Engineer: A phenylalanine juts from a helix at this site on an acyl carrier protein from an unclassified Caballeronia. The binder is an antibody Fv.

The target sequence is: MLAAKLMDLLKSVRPESDFSRSEDFLEDGLLDSFDMLTLVSTIDDEFDISIDGLDIVPDHFRNVQAISLLIARYGVTQ

The starting design is: VH: QVQLVESGGGSVQPGRSLRLSCEASGFTFSSALMHWVRQPPGKGLEWVSSIYKNSNLIAYADSVKGRFTISRDNARNSLYLQMNSLRLEDTAFYYCAKSDLPVPYDDDLSFYWGQGTLVTVSS VL: QSVLTQPPSASGTPGQRVTISCSGSSSDIRGSSIYWYQQLPGTAPKLLIYRDDQRPSGVPDRFSGSRSGTSASLAISGLRSEDEADYYCAAFLLGDTLRLVFGTGTKVTVL

How do they meet?

Analyst: All structures and binding outcomes here are computed, not measured. Numbering is sequential along each chain, with H: and L: marking the binder's heavy and light chains and target residues left unprefixed. That phenylalanine, F34, lies against H:L33, H:S99 and L:Y35. The light chain also meets D32, S33 and D35, while CDR-H2 reaches the acidic D44 and D45 and the loop carrying I51 and G53.

Engineer: What happens with H:N56Q in CDR-H2 and H:L101D in CDR-H3?

Analyst: Predicted binding is essentially unchanged, so the starting design stays. Glutamine preserves the amide and the hydrogen bonds to the I51 and G53 backbone. Aspartate only grazes T38, where leucine was nestled.

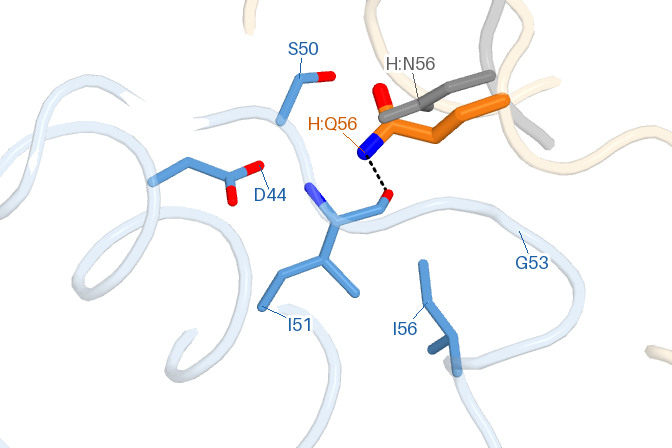
H:N56Q is shown near D44, I51 and G53, with the old side chain gray, the new one orange and target residues blue. These views use one predicted model apiece and draw its polar contacts as dashes; only those that persist from model to model count as bonds in the text.

Engineer: And H:Y52F in CDR-H2 with H:L109M in CDR-H3?

Analyst: This pair is expected to enhance affinity and is carried forward. Losing the tyrosine hydroxyl trades a hydrogen bond to the L37 backbone for nonpolar contact with L37 and I56. Methionine reaches F34, whereas leucine had no steady partner. Better hydrophobic coverage is a plausible reason, though neither mutation is tested alone.

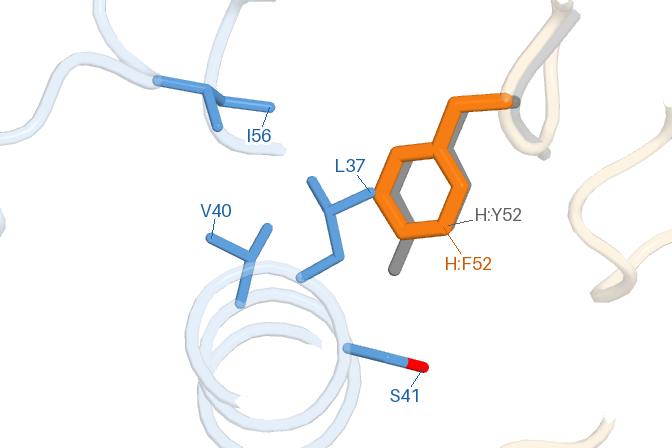
H:Y52F is shown with L37, V40, S41 and I56.

Engineer: What about H:L33F in CDR-H1 and H:S99L in CDR-H3?

Analyst: They are predicted to be tolerated, without a gain, and are left out. Phenylalanine touches F34 and L37 just as leucine did, while H:L99 engages F34 less than serine did. Extra bulk here apparently adds little.

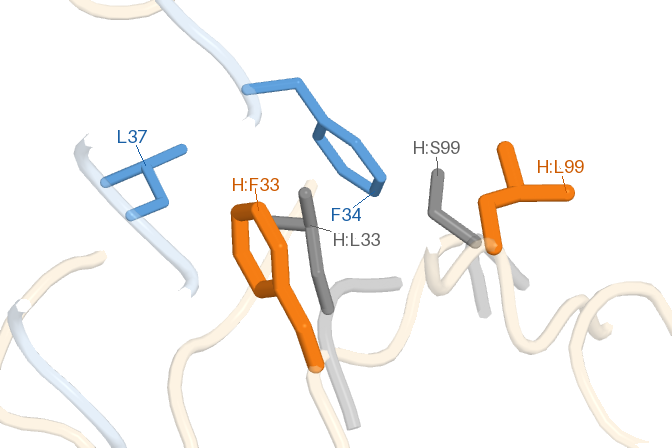
H:L33F and H:S99L appear beside F34 and L37.

Engineer: How do L:R30K in CDR-L1 and L:F92T in CDR-L3 fare?

Analyst: Predicted binding matches the best design so far, which stays. Lysine retains the positive charge and the salt bridge to E27. Threonine still touches S33, but the backbone hydrogen bond to it goes, along with the ring's contacts to F34 and L37. The contacts don't explain why this costs so little.

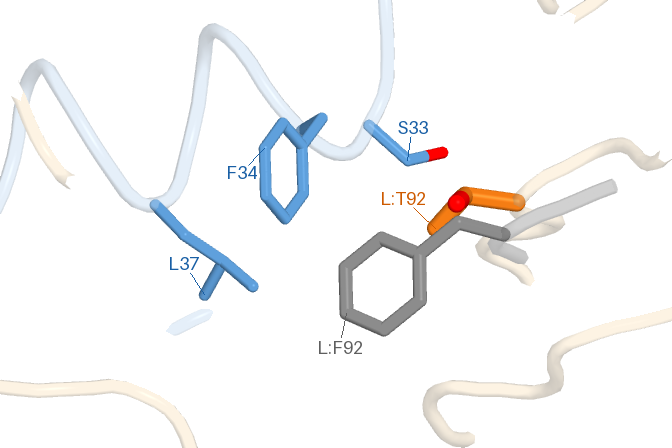
L:F92T is drawn with S33, F34 and L37.

Engineer: Suppose CDR-H3 takes H:D100M, H:P102S and H:P104H, and CDR-L3 takes L:L94H?

Analyst: Affinity is expected to stay about level, and none is kept. Replacing the prolines loosens contact with T38 and S12, and L:H94 abandons leucine's place against S33, M36 and L37. Neighbours may compensate: H:L101 gains F34 and a backbone hydrogen bond to S41, and H:V103 picks up S12.

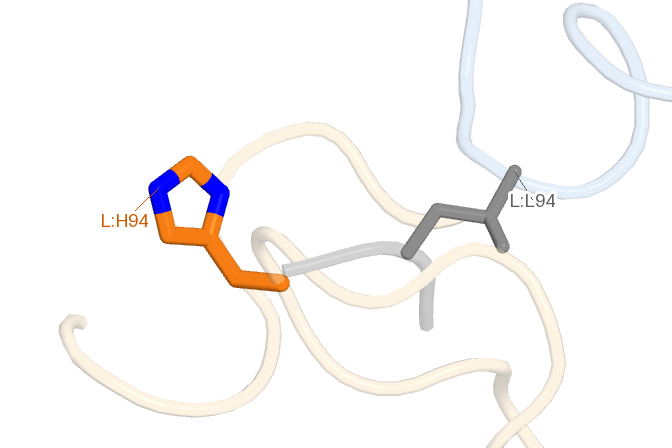
L:L94H is shown with the old binder overlaid on the new pose and no target residue near enough to draw.

Engineer: What of H:L33W, H:S99M, H:M109F and, in CDR-L1, L:Y35M?

Analyst: The set is predicted to be tolerated but no better, so it is dropped. Tryptophan keeps L37 but loses F34, both new methionines lack steady contact, and tyrosine's hydrogen bond to D32 disappears. H:F109 still meets F34. These losses leave the level outcome unexplained.

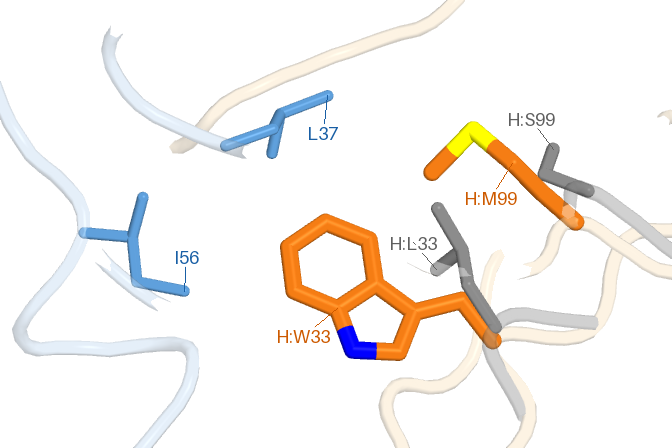
H:L33W and H:S99M appear with L37 and I56, the old binder overlaid on the new pose.

Engineer: And H:D100F with H:P104N, both in CDR-H3?

Analyst: Predicted binding is improved, making this the best design so far. Aspartate had no steady contact, whereas the new ring rests against F34. Asparagine gives up proline's contact with S12. Aromatic packing may outweigh that loss, but the credit belongs to the pair.

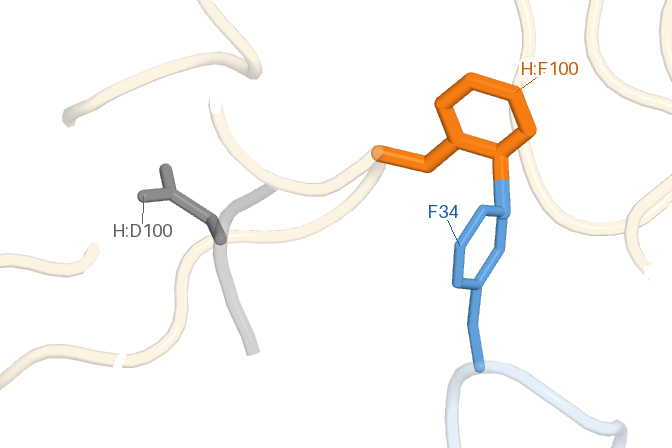
H:D100F is shown with F34, the old binder superposed on the new pose.

Engineer: What follows from H:F100E, plus L:S32N and L:S33A in CDR-L1 and L:R51K in CDR-L2?

Analyst: They are expected to reduce affinity and are discarded. Glutamate only skims F34. Lysine keeps the D35 salt bridge and remains near the like-charged R14, but loses arginine's packing there and its hydrogen bond to the V13 backbone. L:N32 gains a bond to S33 and L:A33 bonds to D32 through its backbone, apparently not enough to compensate.

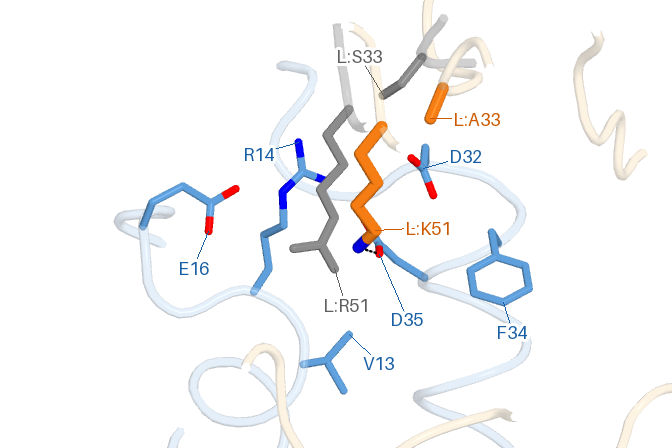
L:R51K and L:S33A are drawn with V13, R14, D32 and D35.

Engineer: How about H:N56H, L:Y35H, L:F92W and L:L94T?

Analyst: This candidate is predicted to be severely damaging and is set aside. H:H56 leans on S50 instead of bonding to the I51 and G53 backbone, and L:H35 loses the bond to D32. Tryptophan keeps L37 but not F34, while threonine exchanges the hydrophobic M36 and L37 for P58 and packing at S33. Both polar and nonpolar losses could contribute.

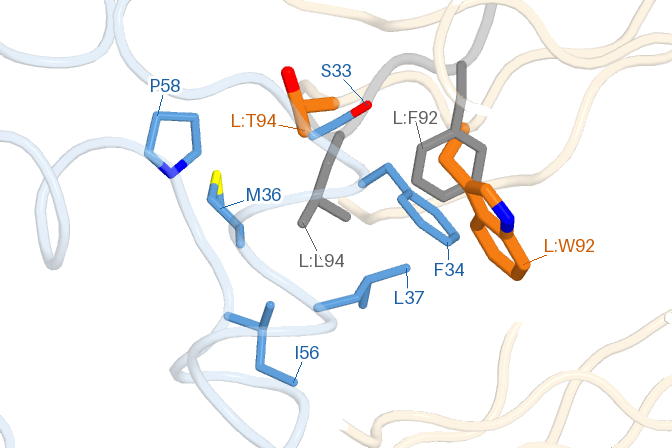
L:F92W and L:L94T appear among S33, F34, M36, L37 and P58.

Engineer: Take H:K53P and H:N54K in CDR-H2, with H:F100D and H:V103P in CDR-H3.

Analyst: Predicted binding is greatly improved, and all four are carried forward. H:P53 gives up salt bridges to D44 and D45, but H:K54, replacing an asparagine that merely brushed S50, lies along D44 and hydrogen-bonds to the D44 and I49 backbone. Lysine's reach and charge plausibly suit those carbonyls in an acidic patch. H:N56 also gains a bond to D44. The restored H:D100 largely lets go of F34, which H:P103 and H:L101 now cover. No single mutation can be credited.

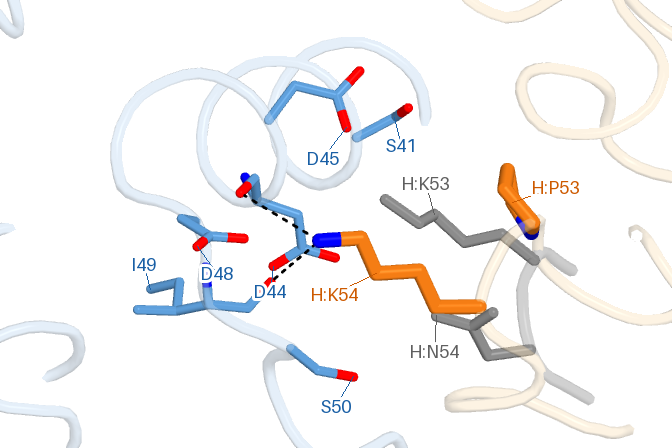
H:N54K and H:K53P are shown with S41, D44, D45, I49 and S50.

Engineer: What do H:N56Y and, in CDR-L1, L:G31S do?

Analyst: They are expected to reduce affinity sharply, so neither stays. Tyrosine rests on S50 and forfeits the bonds to D44, I51 and G53, echoing the earlier histidine. L:S31 keeps the backbone-to-backbone bond with S33 but loses glycine's other link to it. A ring at H:56 probably fits the target loop poorly, although it never appears alone.

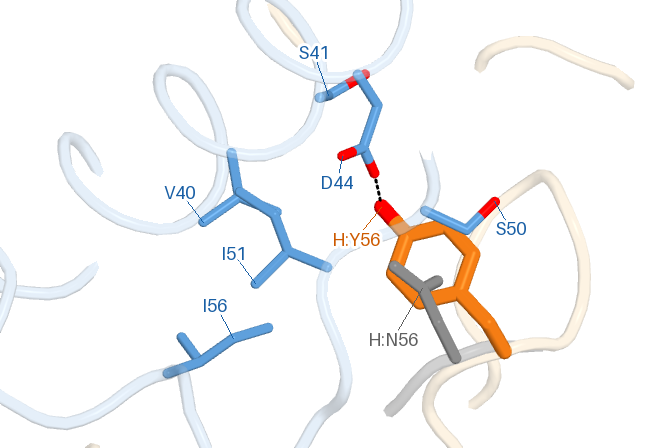
H:N56Y is drawn near D44, S50 and I51.

Engineer: And L:S32T with L:L94V?

Analyst: Predicted binding is about unchanged, and the best design so far stands. Threonine loses serine's hydrogen bond to S33, while the L:F92 backbone gains one. Valine maintains contact with M36 and L37 and adds S33, suggesting a smaller aliphatic side chain suffices.

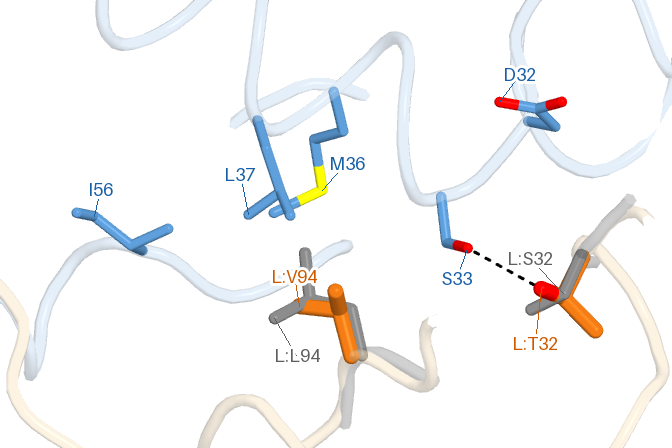
L:L94V and L:S32T appear with D32, S33, M36 and L37.

Engineer: What about H:P53D, H:L57Y, H:L101V and H:P102E, across CDR-H2 and CDR-H3?

Analyst: Predicted binding is greatly reduced, and they are rejected. Beforehand, H:L57 touches G53 and I56, and H:L101 spans F34, L37, T38 and S41. The candidate cannot be placed reliably on the target, so its contacts are unknown. Repulsion between added acids and an acidic target is only a guess.

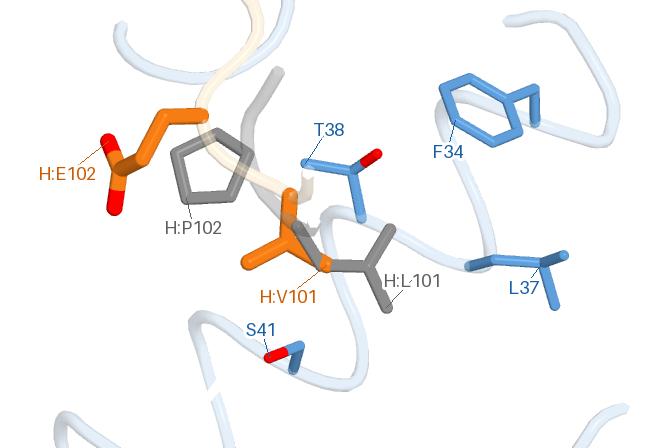
H:L101V and H:P102E are shown with F34, L37, T38 and S41.

Engineer: How does H:L57M fare with H:S99R, H:L101N and H:F111Y in CDR-H3?

Analyst: A large loss of affinity is expected, so none is adopted. Methionine preserves contact with G53 and I56, as arginine does with F34. But H:N101 loses leucine's whole footprint on the helix, and H:Y111 and H:P103 come away from F34. More polar side chains seem to uncover this hydrophobic face. Aspartate at H:101 was tolerated earlier, though leucine then engaged only T38.

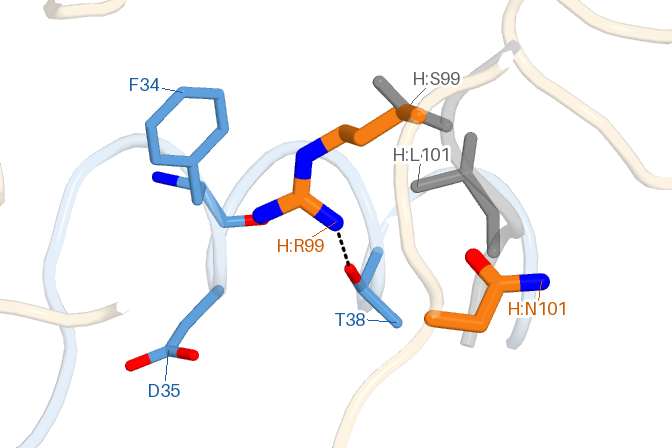
H:L101N and H:S99R appear with F34, D35 and T38, the old binder overlaid on the new pose.

Engineer: And H:N56S with L:S33H?

Analyst: The pair is predicted to be damaging and is not kept. Serine holds the bonds to I51 and G53 but loses D44, perhaps because it is too short. Histidine retains the bond to D32 and adds packing there. The lost D44 bond is the visible suspect, without excluding a cost from histidine.

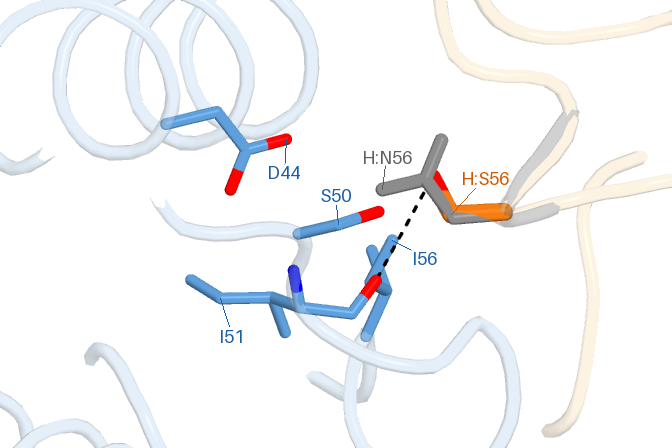
H:N56S is drawn with D44, S50, I51 and I56.

Engineer: What comes of H:F52M and H:D100T?

Analyst: Predicted binding is strongly reduced, leaving the best design so far in place. Methionine reaches L37 and V40 but, unlike phenylalanine, misses S41, and H:L101 slips off L37. Threonine grazes F34 as aspartate did. The rigid ring may support neighbouring packing, but these modest changes don't fully explain the drop.

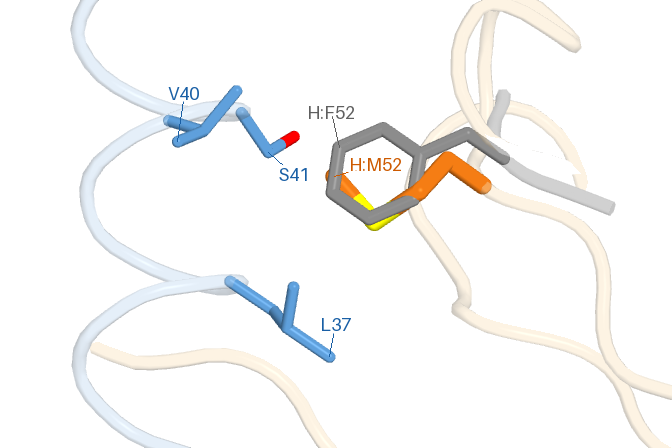
H:F52M is shown beside L37, V40 and S41.

Engineer: Consider H:L33F, H:P102L, H:P103E and L:S33N.

Analyst: Together they are expected to reduce affinity substantially, and are dropped. Glutamate meets S12 instead of proline's partner F34, while H:102 remains marginal at T38. H:F33 gains closer contact with F34 and L37, and L:N33 keeps the D32 bond, but L:G31 and L:S32 each lose a bond to S33. Removing adjacent prolines may loosen CDR-H3.

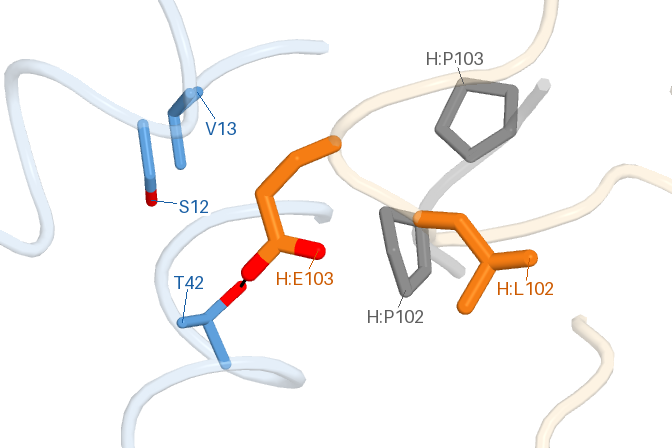
H:P103E and H:P102L appear with S12, V13 and T42, the old binder superposed on the new pose.

Engineer: And H:L33V, H:P102I, H:F111I and L:Y35H?

Analyst: This combination is predicted to be highly damaging and is not adopted. H:I111 loses the ring's contact with F34, H:V33 and L:H35 lose already faint contacts, and H:I102 still only brushes T38. H:P103 shifts from F34 to S12, T38 and T42, and H:K54 releases D44. Uncovering F34 is again a plausible cause.

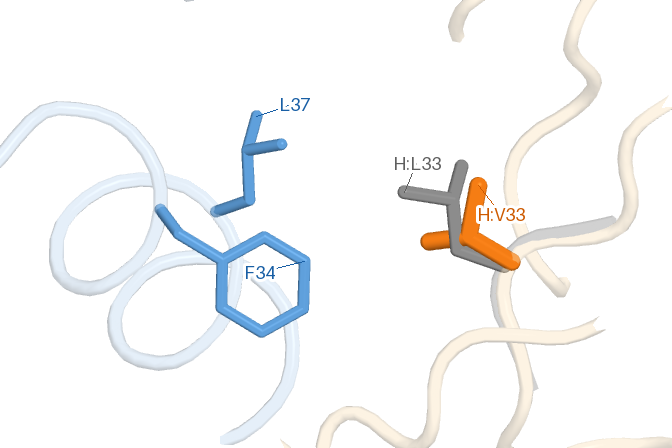
H:L33V is drawn with F34 and L37.

Engineer: Which design comes out best overall?

Analyst: It carries H:Y52F, H:K53P, H:N54K, H:V103P, H:P104N and H:L109M, with H:D100 back as it began. Predicted binding is greatly improved over the start, and the interface is modelled with confidence.

Its sequence is: VH: QVQLVESGGGSVQPGRSLRLSCEASGFTFSSALMHWVRQPPGKGLEWVSSIFPKSNLIAYADSVKGRFTISRDNARNSLYLQMNSLRLEDTAFYYCAKSDLPPNYDDDMSFYWGQGTLVTVSS VL: QSVLTQPPSASGTPGQRVTISCSGSSSDIRGSSIYWYQQLPGTAPKLLIYRDDQRPSGVPDRFSGSRSGTSASLAISGLRSEDEADYYCAAFLLGDTLRLVFGTGTKVTVL

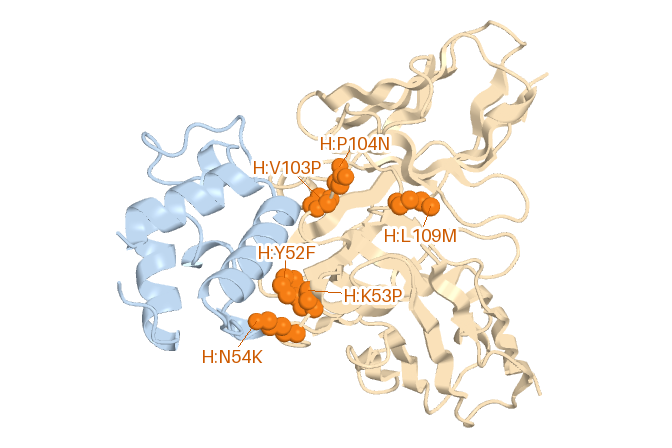
The whole final complex shows the target in pale blue, the binder in pale orange and side chains that differ from the start as orange spheres.

Engineer: So what does this target want from a binder?

Analyst: The predictions favor nonpolar cover for the helix bearing F34 and L37: leucine at H:101, proline at H:103, phenylalanines at H:52 and H:111, and leucine or valine at L:94, with H:L57 against nearby I56. Beside that patch, they favor hydrogen bonds from lysine at H:54 and a compact amide at H:56 to D44 and the backbone of I49, I51 and G53. The light chain supplies small residues bonding to D32 and S33, and positive charges at L:30 and L:51 facing E27 and D35.

Since the mutations come in groups, each preference is an inference. With that caution, the predictions favor avoiding rings at H:56, added acids in CDR-H2 and CDR-H3 at the expense of their prolines, and polar or smaller replacements that pull CDR-H3 away from F34.